Designing a nanobody against the FAD-binding domain of C17H9.12c

The target is the FR-type FAD-binding domain of C17H9.12c, an uncharacterized protein from Schizosaccharomyces pombe. The site spans several strands and adjoining loops, where hydrophobic side chains lie among charged ones.

Target sequence: EIYAPFTVNKITELTSDASLFSLVPQSPSEHLTTLEPIAKVTIRDPSMQVQRPYTPLYLDANELKFFIRKYEEGPVSSYIHSKKEGDTIELRGPFKTTKLD

Starting binder, a nanobody of 121 residues: EVQLVESGGRLVRTGGSLRLSCAASGDISDVLLMGWFRQAPGKEREVVAEILLILGETWHADFVKGRFTISRDNAKNTVYLQMNSLKPEDTAVYYCAAVELGRDNDLDYHWGQGTQVTVSS

Structure prediction before any mutation:
């Protein structure tokens, strides 16, 4: 239950309110490997003490990718969208999730 | 409503090749990603490969890198999995999945019925 720092490696705008965020761990020893295709990780804005779960799309070469739509009333999604390449976002490791069918 | 139909699974020998197809139909305008998953008897379903439809970027699980390749036909709503150098360990039901970005940034998965791949010694 420890947040680890990740670097925003790349941001790709997909629509006016949704982007693909590529995150890489700042330390390989802190990276958690998910073994399930829909495992969730938790992302936080530490300055506002808010957190939300997000599902990464896939894990390749120690990289996590997230589709994130910005919601005006969503403090964590807005926090994530305020970031630029090179910035830090804190993630907490993968959790078991219920499969979505 | 997204509907997915897989085809191409069959019995092949070790070292052989197969190409799986997944045809998507229905309202696919919000599908961001399609992929292949597999499930062997007594094991959990695992991701094999994914393709991000808007950008064409692909991802392959380490256990298939160099052997399997995901691709798509832009003129058709069809995604393929080219499977080379098949091993008995690749024996599984292969499922196509389509992923939409749902509410609150959840992912909505849609699944096909699966196609059986059997690799004999």
């Amino acid at each position: 239950e420890i947040y680890a720092p990740f670097t925003v490696n790349k941001i790709t705008e997909l629509t006016s309110d949704a982007s693909l965020f590529s995150l890489v761990p700042q330390s390989p020893s802190e990276h958690l490997t998910t073994l399930e295709p829909i495992a969730k990780v938790t992302i936080r804005d530490p300055s506002m003490q808010v957190q939300r779960p997000y599902t990464p799309l896939y894990l390749d070469a120690n990289e996590l990718k997230f589709f994130i739509r910005k919601y005006e009333e969503g403090p964590v999604s807005s926090y994530i969208h305020s970031k630029k390449e090179g910035d830090t976002i804190e993630l907490r490791g993968p959790f078991k999730t219920t499969k979505l069918d | 409503e997204v509907q997915l139909v897989e085809s191409g699974g069959r019995l092949v020998r070790t070292g052989g090749s197969l190409r799986l197809s997944c045809a998507a139909s229905g309202d696919i305008s919000d599908v961001l990603l399609m992929g292949w998953f597999r499930q062997a008897p007594g094991k959990e379903r695992e991701v094999v490969a994914e393709i991000l439809l808007i950008l064409g970027e692909t991802w392959h699980a380490d256990f298939v890198k160099g052997r399997f390749t995901i691709s798509r036909d832009n003129a058709k709503n069809t995604v393929y999995l080219q499977m080379n150098s098949l091993k008995p360990e690749d024996t599984a039901v292969y499922y196509c999945a389509a992923v939409e970005l749902g509410r609150d940034n959840d992912l909505d998965y849609h699944w096909g019925q699966g196609t059986q791949v059997t690799v004999s010694s």

Numbering is sequential along each chain and follows no antibody scheme. All structures and binding effects here come from computation, with none measured. Each trial mutates the template, meaning the best binder so far, within its recognition loops, CDR1, CDR2 and CDR3.

1. Problem: What does Glu50Asp/Tyr109Trp do to the starting binder? Solution: The pair is predicted to be helpful and enters the template. In CDR2, Glu50 only grazes target Tyr58, whereas the shorter Asp packs against it and forms a hydrogen bond. In CDR3, Tyr109 contacts target Ile38 and the Pro37 backbone, while Trp lies against target Leu57, a suitable partner for a broad nonpolar ring. Other contacts shift too, with binder Glu57 gaining a salt bridge to target Lys10. Either mutation could supply the benefit.

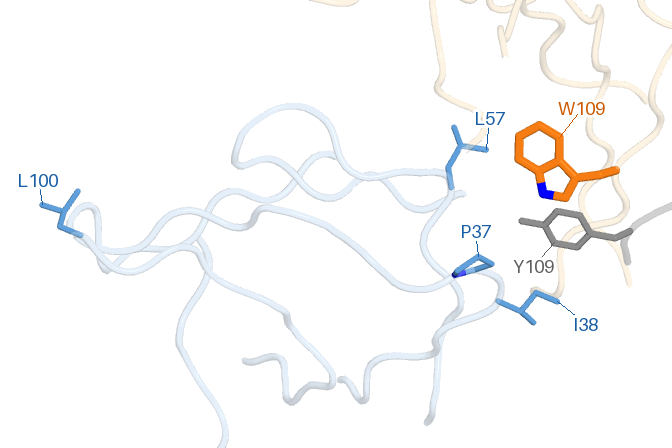
Tyr109Trp near target Pro37, Ile38 and Leu57, with the old side chain gray, the new one orange and target residues blue. These views use one predicted model apiece and draw its polar contacts as dashes; some don't hold up in repeat predictions, and the text doesn't count them.

2. Problem: How does Leu52Ser/Asp104Glu fare? Solution: It is predicted to be very harmful, so the template stays. Binder Leu52 rests on target Leu20 and Phe67, and binder Asp104 makes a backbone hydrogen bond to target Tyr71. The variant has no reliably modelled placement. Putting small, polar Ser against a hydrophobic patch is a plausible cause, though Glu104 may contribute.

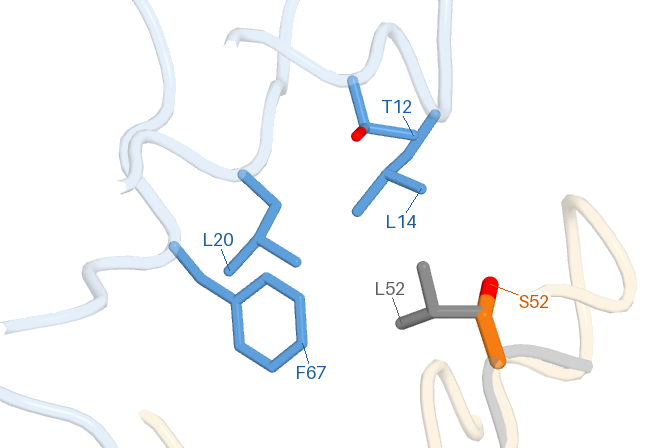
Leu52Ser laid onto the earlier design's pose, with target Thr12, Leu14, Leu20 and Phe67.

3. Problem: What follows from Asp104Asn/Asn105Glu in CDR3? Solution: These mutations are predicted to be severely harmful and are dropped. The template's Asn105 fits against target Tyr54, Ile68 and Arg69, hydrogen bonding to the Arg69 backbone. Moving the negative charge along by one residue may disturb this fit, but no trustworthy bound structure emerges to show how.

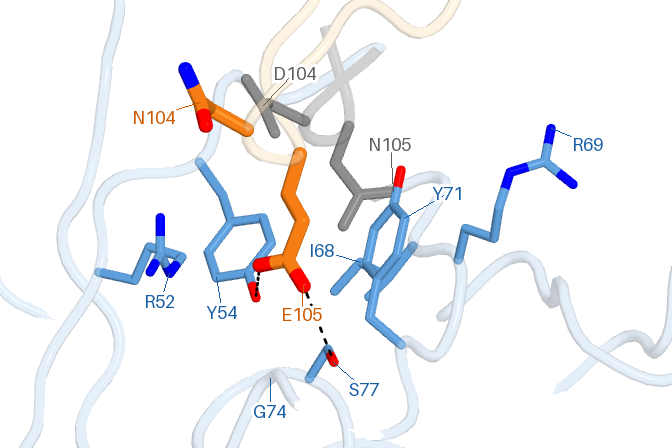
Asp104Asn/Asn105Glu with target Arg52, Tyr54, Ile68, Arg69 and Tyr71.

4. Problem: What is the effect of Ile54Lys/Leu55Ile in CDR2? Solution: Predicted to be helpful, both are carried forward. The old side chains merely brush the target. Now Lys54 lies against target Leu14 and Thr15, while Ile55 and binder Leu32 also reach Leu14. Better coverage of that leucine probably explains the gain, with neither mutation isolated.

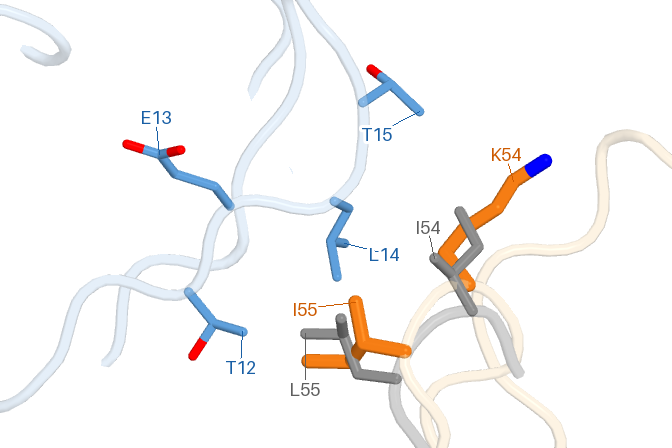
Ile54Lys/Leu55Ile with target Thr12, Glu13, Leu14 and Thr15.

5. Problem: How does Leu32Met in CDR1 compare with the template? Solution: It is predicted to be harmless but no improvement, and is not kept. Flexible, nonpolar Met covers target Leu14 and Phe67 as Leu does. A new salt bridge from binder Asp30 to target Arg69 brings no evident advantage.

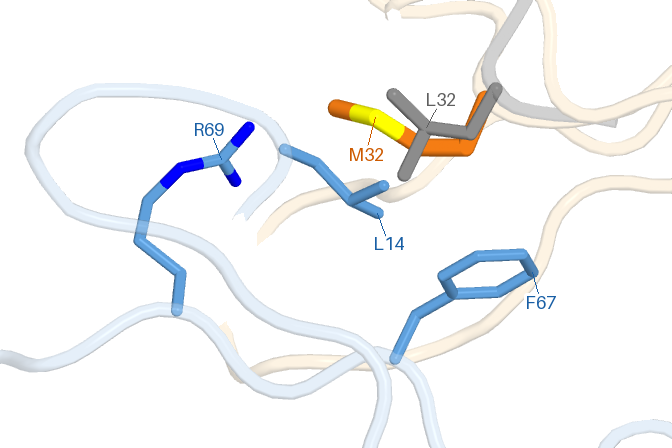
Leu32Met with target Leu14, Phe67 and Arg69.

6. Problem: What happens with Asn105Glu/Trp109Glu? Solution: The combination is predicted to be harmful and is discarded. Glu105 forms a salt bridge with target Arg52 and touches Tyr54 and Tyr71, but gives up the hydrogen bond to the target's Arg69 backbone. Glu109 finds no lasting partner, whereas Trp covers target Leu57. The losses apparently outweigh the new charge pair.

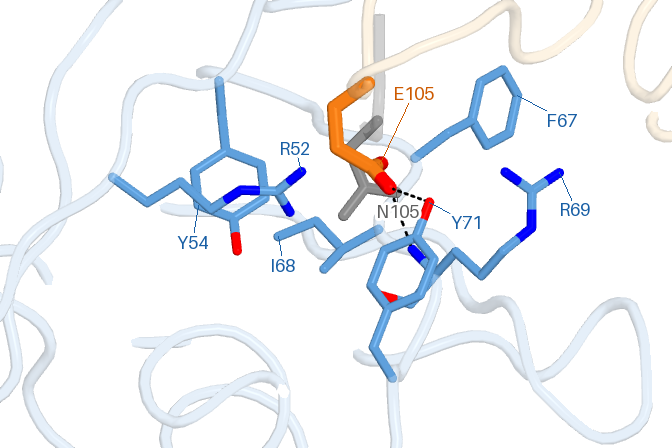
Asn105Glu with target Arg52, Tyr54, Arg69 and Tyr71.

7. Problem: Where does Trp59Asp/Asn105Tyr leave the binder? Solution: The predicted effect is neutral, and the template stands. In CDR2, position 59 trades packing against target Asp60 for a salt bridge to target Lys65. Tyr105 leaves target Ile68 and Arg69, lies against Arg52, Tyr54 and Tyr71, and bonds backbone to backbone with target Thr55. Gains and losses may cancel.

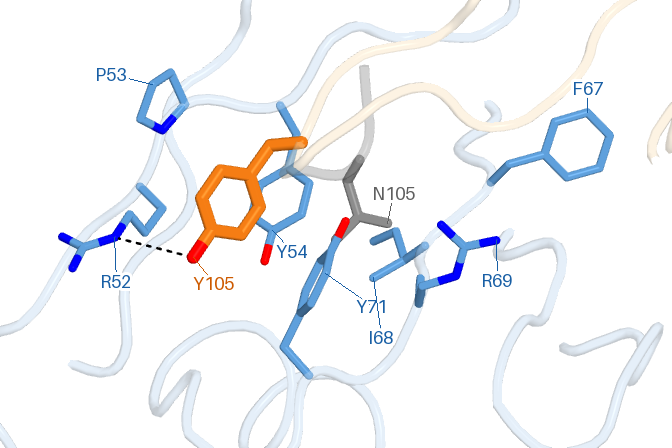
Asn105Tyr with target Arg52, Tyr54, Ile68, Arg69 and Tyr71.

8. Problem: What does Val99Ile/Asn105Trp do in CDR3? Solution: It is predicted to be very harmful and is rejected. Ile99 retains Val's contacts with target Leu57 and Phe67, and Trp105 packs against the same residues as Tyr105 in trial 7, without the backbone bond. The contacts do not readily explain so large a drop, although extra bulk at either position could strain the fit.

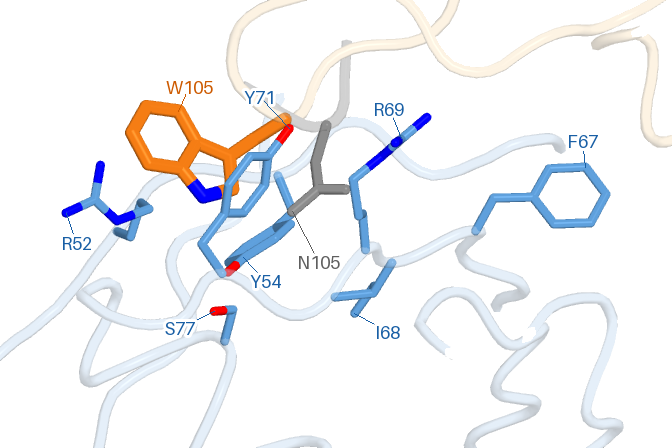
Asn105Trp with target Arg52, Tyr54, Arg69 and Tyr71.

9. Problem: How does Lys54Asp/Trp109Tyr turn out? Solution: The pair is predicted to be harmful, leaving the template unchanged. Short, charged Asp54 loses Lys's hold on target Leu14 and Thr15, and binder Leu32 and Leu52 also leave Leu14. Tyr109 still covers target Leu57 and adds a hydrogen bond to its backbone. Uncovering Leu14 may be the cost, though the smaller ring could also matter.

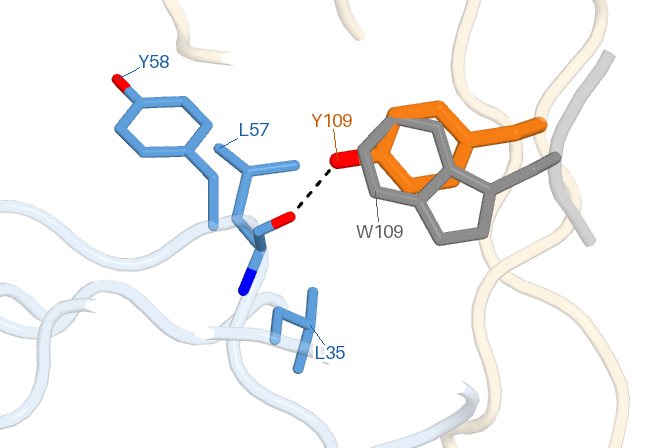
Trp109Tyr with target Leu35, Leu57 and Tyr58.

10. Problem: What comes of Gly102Arg in CDR3? Solution: This mutation is predicted to be harmless, without benefit, and is left out. Like Gly, Arg only skims target Arg69, suggesting that its long side chain adds little to the interface. The backbone hydrogen bond to target Tyr71 passes from binder Asp104 to Arg103.

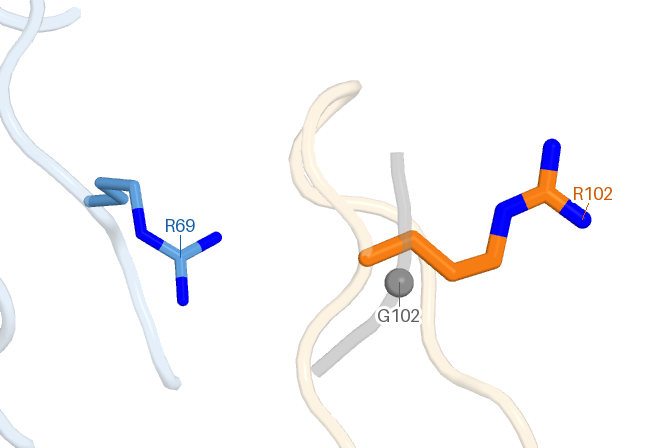
Gly102Arg with target Arg69.

11. Problem: What results from Glu57Leu/Asp106Glu? Solution: Predicted binding is about the same, so the template is retained. Binder position 57 loses its salt bridge to target Lys10, and the new Leu scarcely reaches target Thr12. Glu106 preserves Asp's salt bridge to target Lys40. The Lys10 pairing thus seems dispensable in this combination.

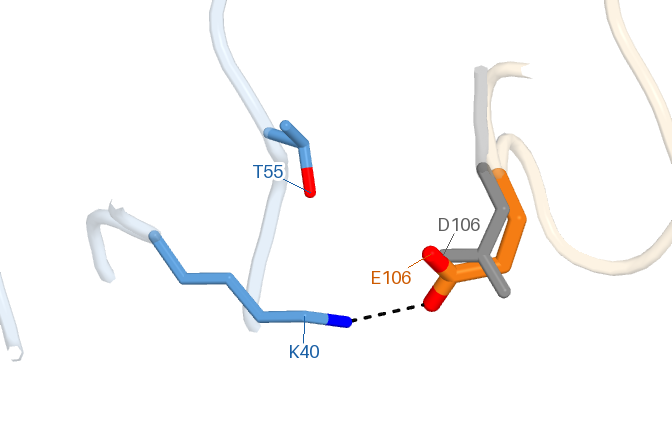
Asp106Glu with target Lys40 and Thr55.

12. Problem: How does the binder respond to Leu32Ile? Solution: The mutation is predicted to be harmful and is not adopted. Ile keeps target Phe67 but loses target Leu14, and binder Val99 slips off Phe67. Since Leu and Met both serve here, branching next to the backbone probably gives the less suitable shape.

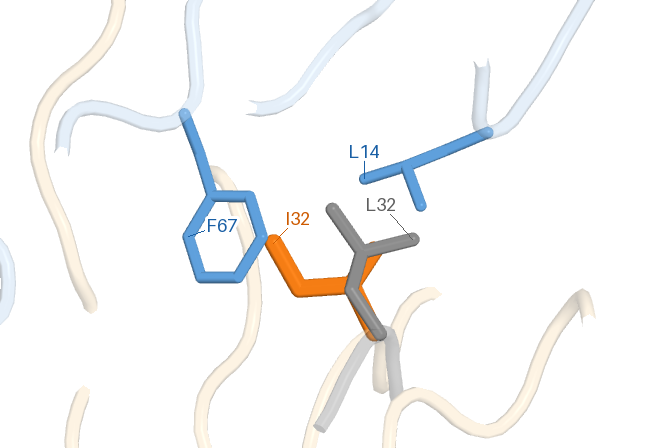
Leu32Ile with target Leu14 and Phe67.

13. Problem: What about Lys54Val/Asp106Tyr? Solution: Predicted to be harmful, this pair is set aside. Val54 hardly reaches target Leu14, which Lys packs against, and binder Leu32 loses that contact too. Tyr106 touches and hydrogen bonds to target Lys40 but lacks the charge for Asp's salt bridge. Either loss could account for the decline.

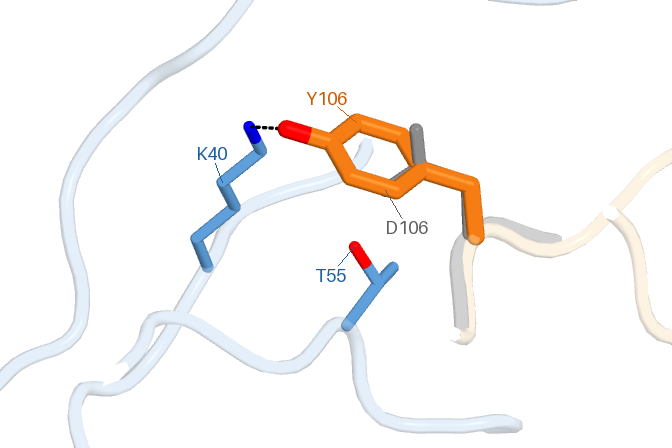
Asp106Tyr with target Lys40 and Thr55.

14. Problem: What is the effect of Leu101Trp in CDR3? Solution: It is predicted to be helpful and joins the template. Trp keeps Leu's contacts with target Phe67, Ile68 and Arg69 and extends to Ala18, plausibly filling space beside that small residue. Binder Asn105 gains hydrogen bonds to the backbone of target Pro53 and Thr55. The benefit comes even though binder Leu32 and Lys54 leave target Leu14, and binder Asp104 loses its bond to target Tyr71.

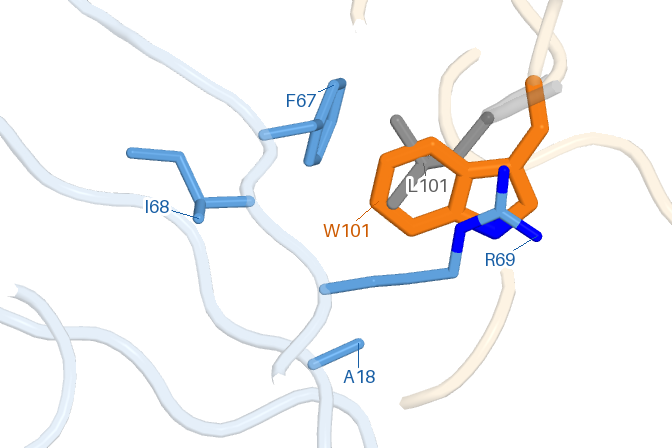
Leu101Trp with target Ala18, Phe67, Ile68 and Arg69.

15. Problem: How does Leu52Val in CDR2 fare? Solution: It is predicted to be very harmful, and Leu stays. Leu52 spans target Thr12, Leu14, Leu20 and Phe67, while the shorter Val just grazes the two leucines. Binder Ile55 and Val99 also lose packing, and Asn105 loses its bond to target Thr55. This position appears to need reach as well as hydrophobicity, consistent with trial 2.

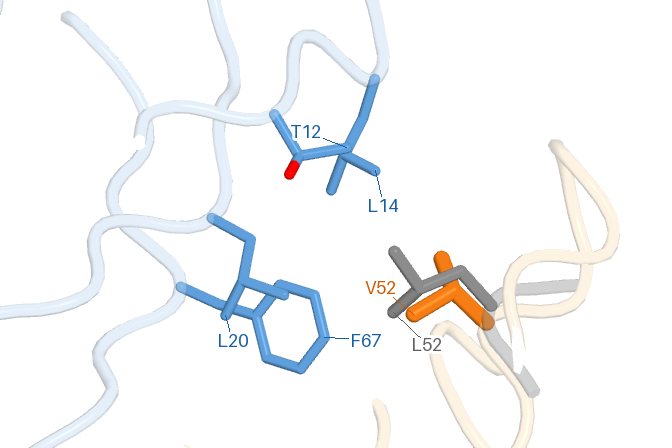
Leu52Val with target Thr12, Leu14, Leu20 and Phe67.

16. Problem: What happens with Glu57Trp/Trp109Tyr? Solution: Together they are predicted to be strongly harmful, and neither is kept. Trp57 exchanges the salt bridge to target Lys10 for contact with target Thr12. Tyr109 stays on target Leu57 and bonds to its backbone. Meanwhile binder Leu52 and Ile55 leave target Leu14, and binder Val99 leaves target Phe67. This loosened packing may explain the drop, but either mutation could cause it.

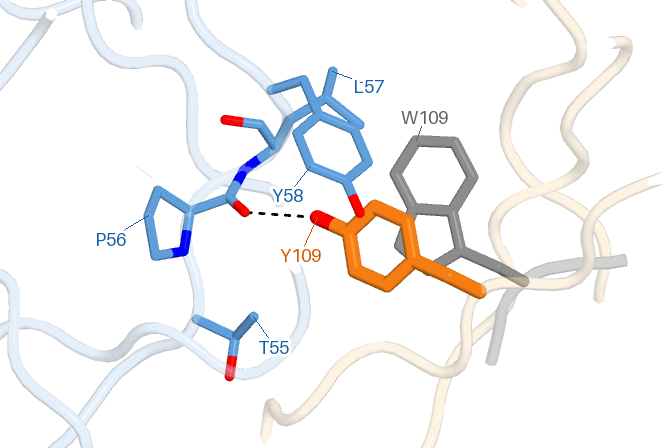
Trp109Tyr with target Thr55, Pro56, Leu57 and Tyr58.

The best design is the template from trial 14, carrying Glu50Asp/Ile54Lys/Leu55Ile/Leu101Trp/Tyr109Trp. It is predicted to bind far better than the start, with a confidently modelled interface.

Final sequence: EVQLVESGGRLVRTGGSLRLSCAASGDISDVLLMGWFRQAPGKEREVVADILLKIGETWHADFVKGRFTISRDNAKNTVYLQMNSLKPEDTAVYYCAAVEWGRDNDLDWHWGQGTQVTVSS

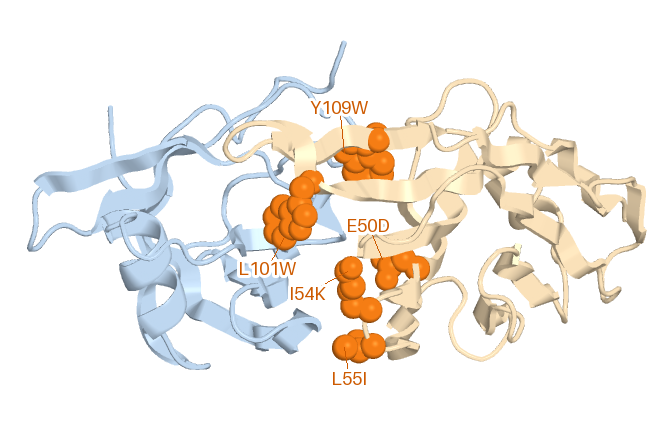
The whole final complex, with the target pale blue, the binder pale orange and side chains that differ from the start as orange spheres.

The predictions favor a binder that covers the target's hydrophobic Leu14, Leu20, Leu57 and Phe67. Single mutations give the clearest guidance: a large aromatic Trp at binder position 101, the reach of Leu at 52, and Leu or Met at 32. Paired mutations support Asp50 with Trp109, facing target Tyr58 and Leu57, and Lys54 with Ile55, beside target Leu14.

Around this patch, the predictions favor an acidic side chain at binder position 106 for target Lys40, and Asn105 for hydrogen bonds to the target backbone, though Tyr105 is tolerated alongside Asp59. They argue against shortening Leu52 or placing Ile at 32. Less certainly, because these appear only in pairs, they disfavor Glu or Trp at 105, Asp or Val at 54, and replacing Trp109. A new salt bridge is not enough reason to give up existing packing.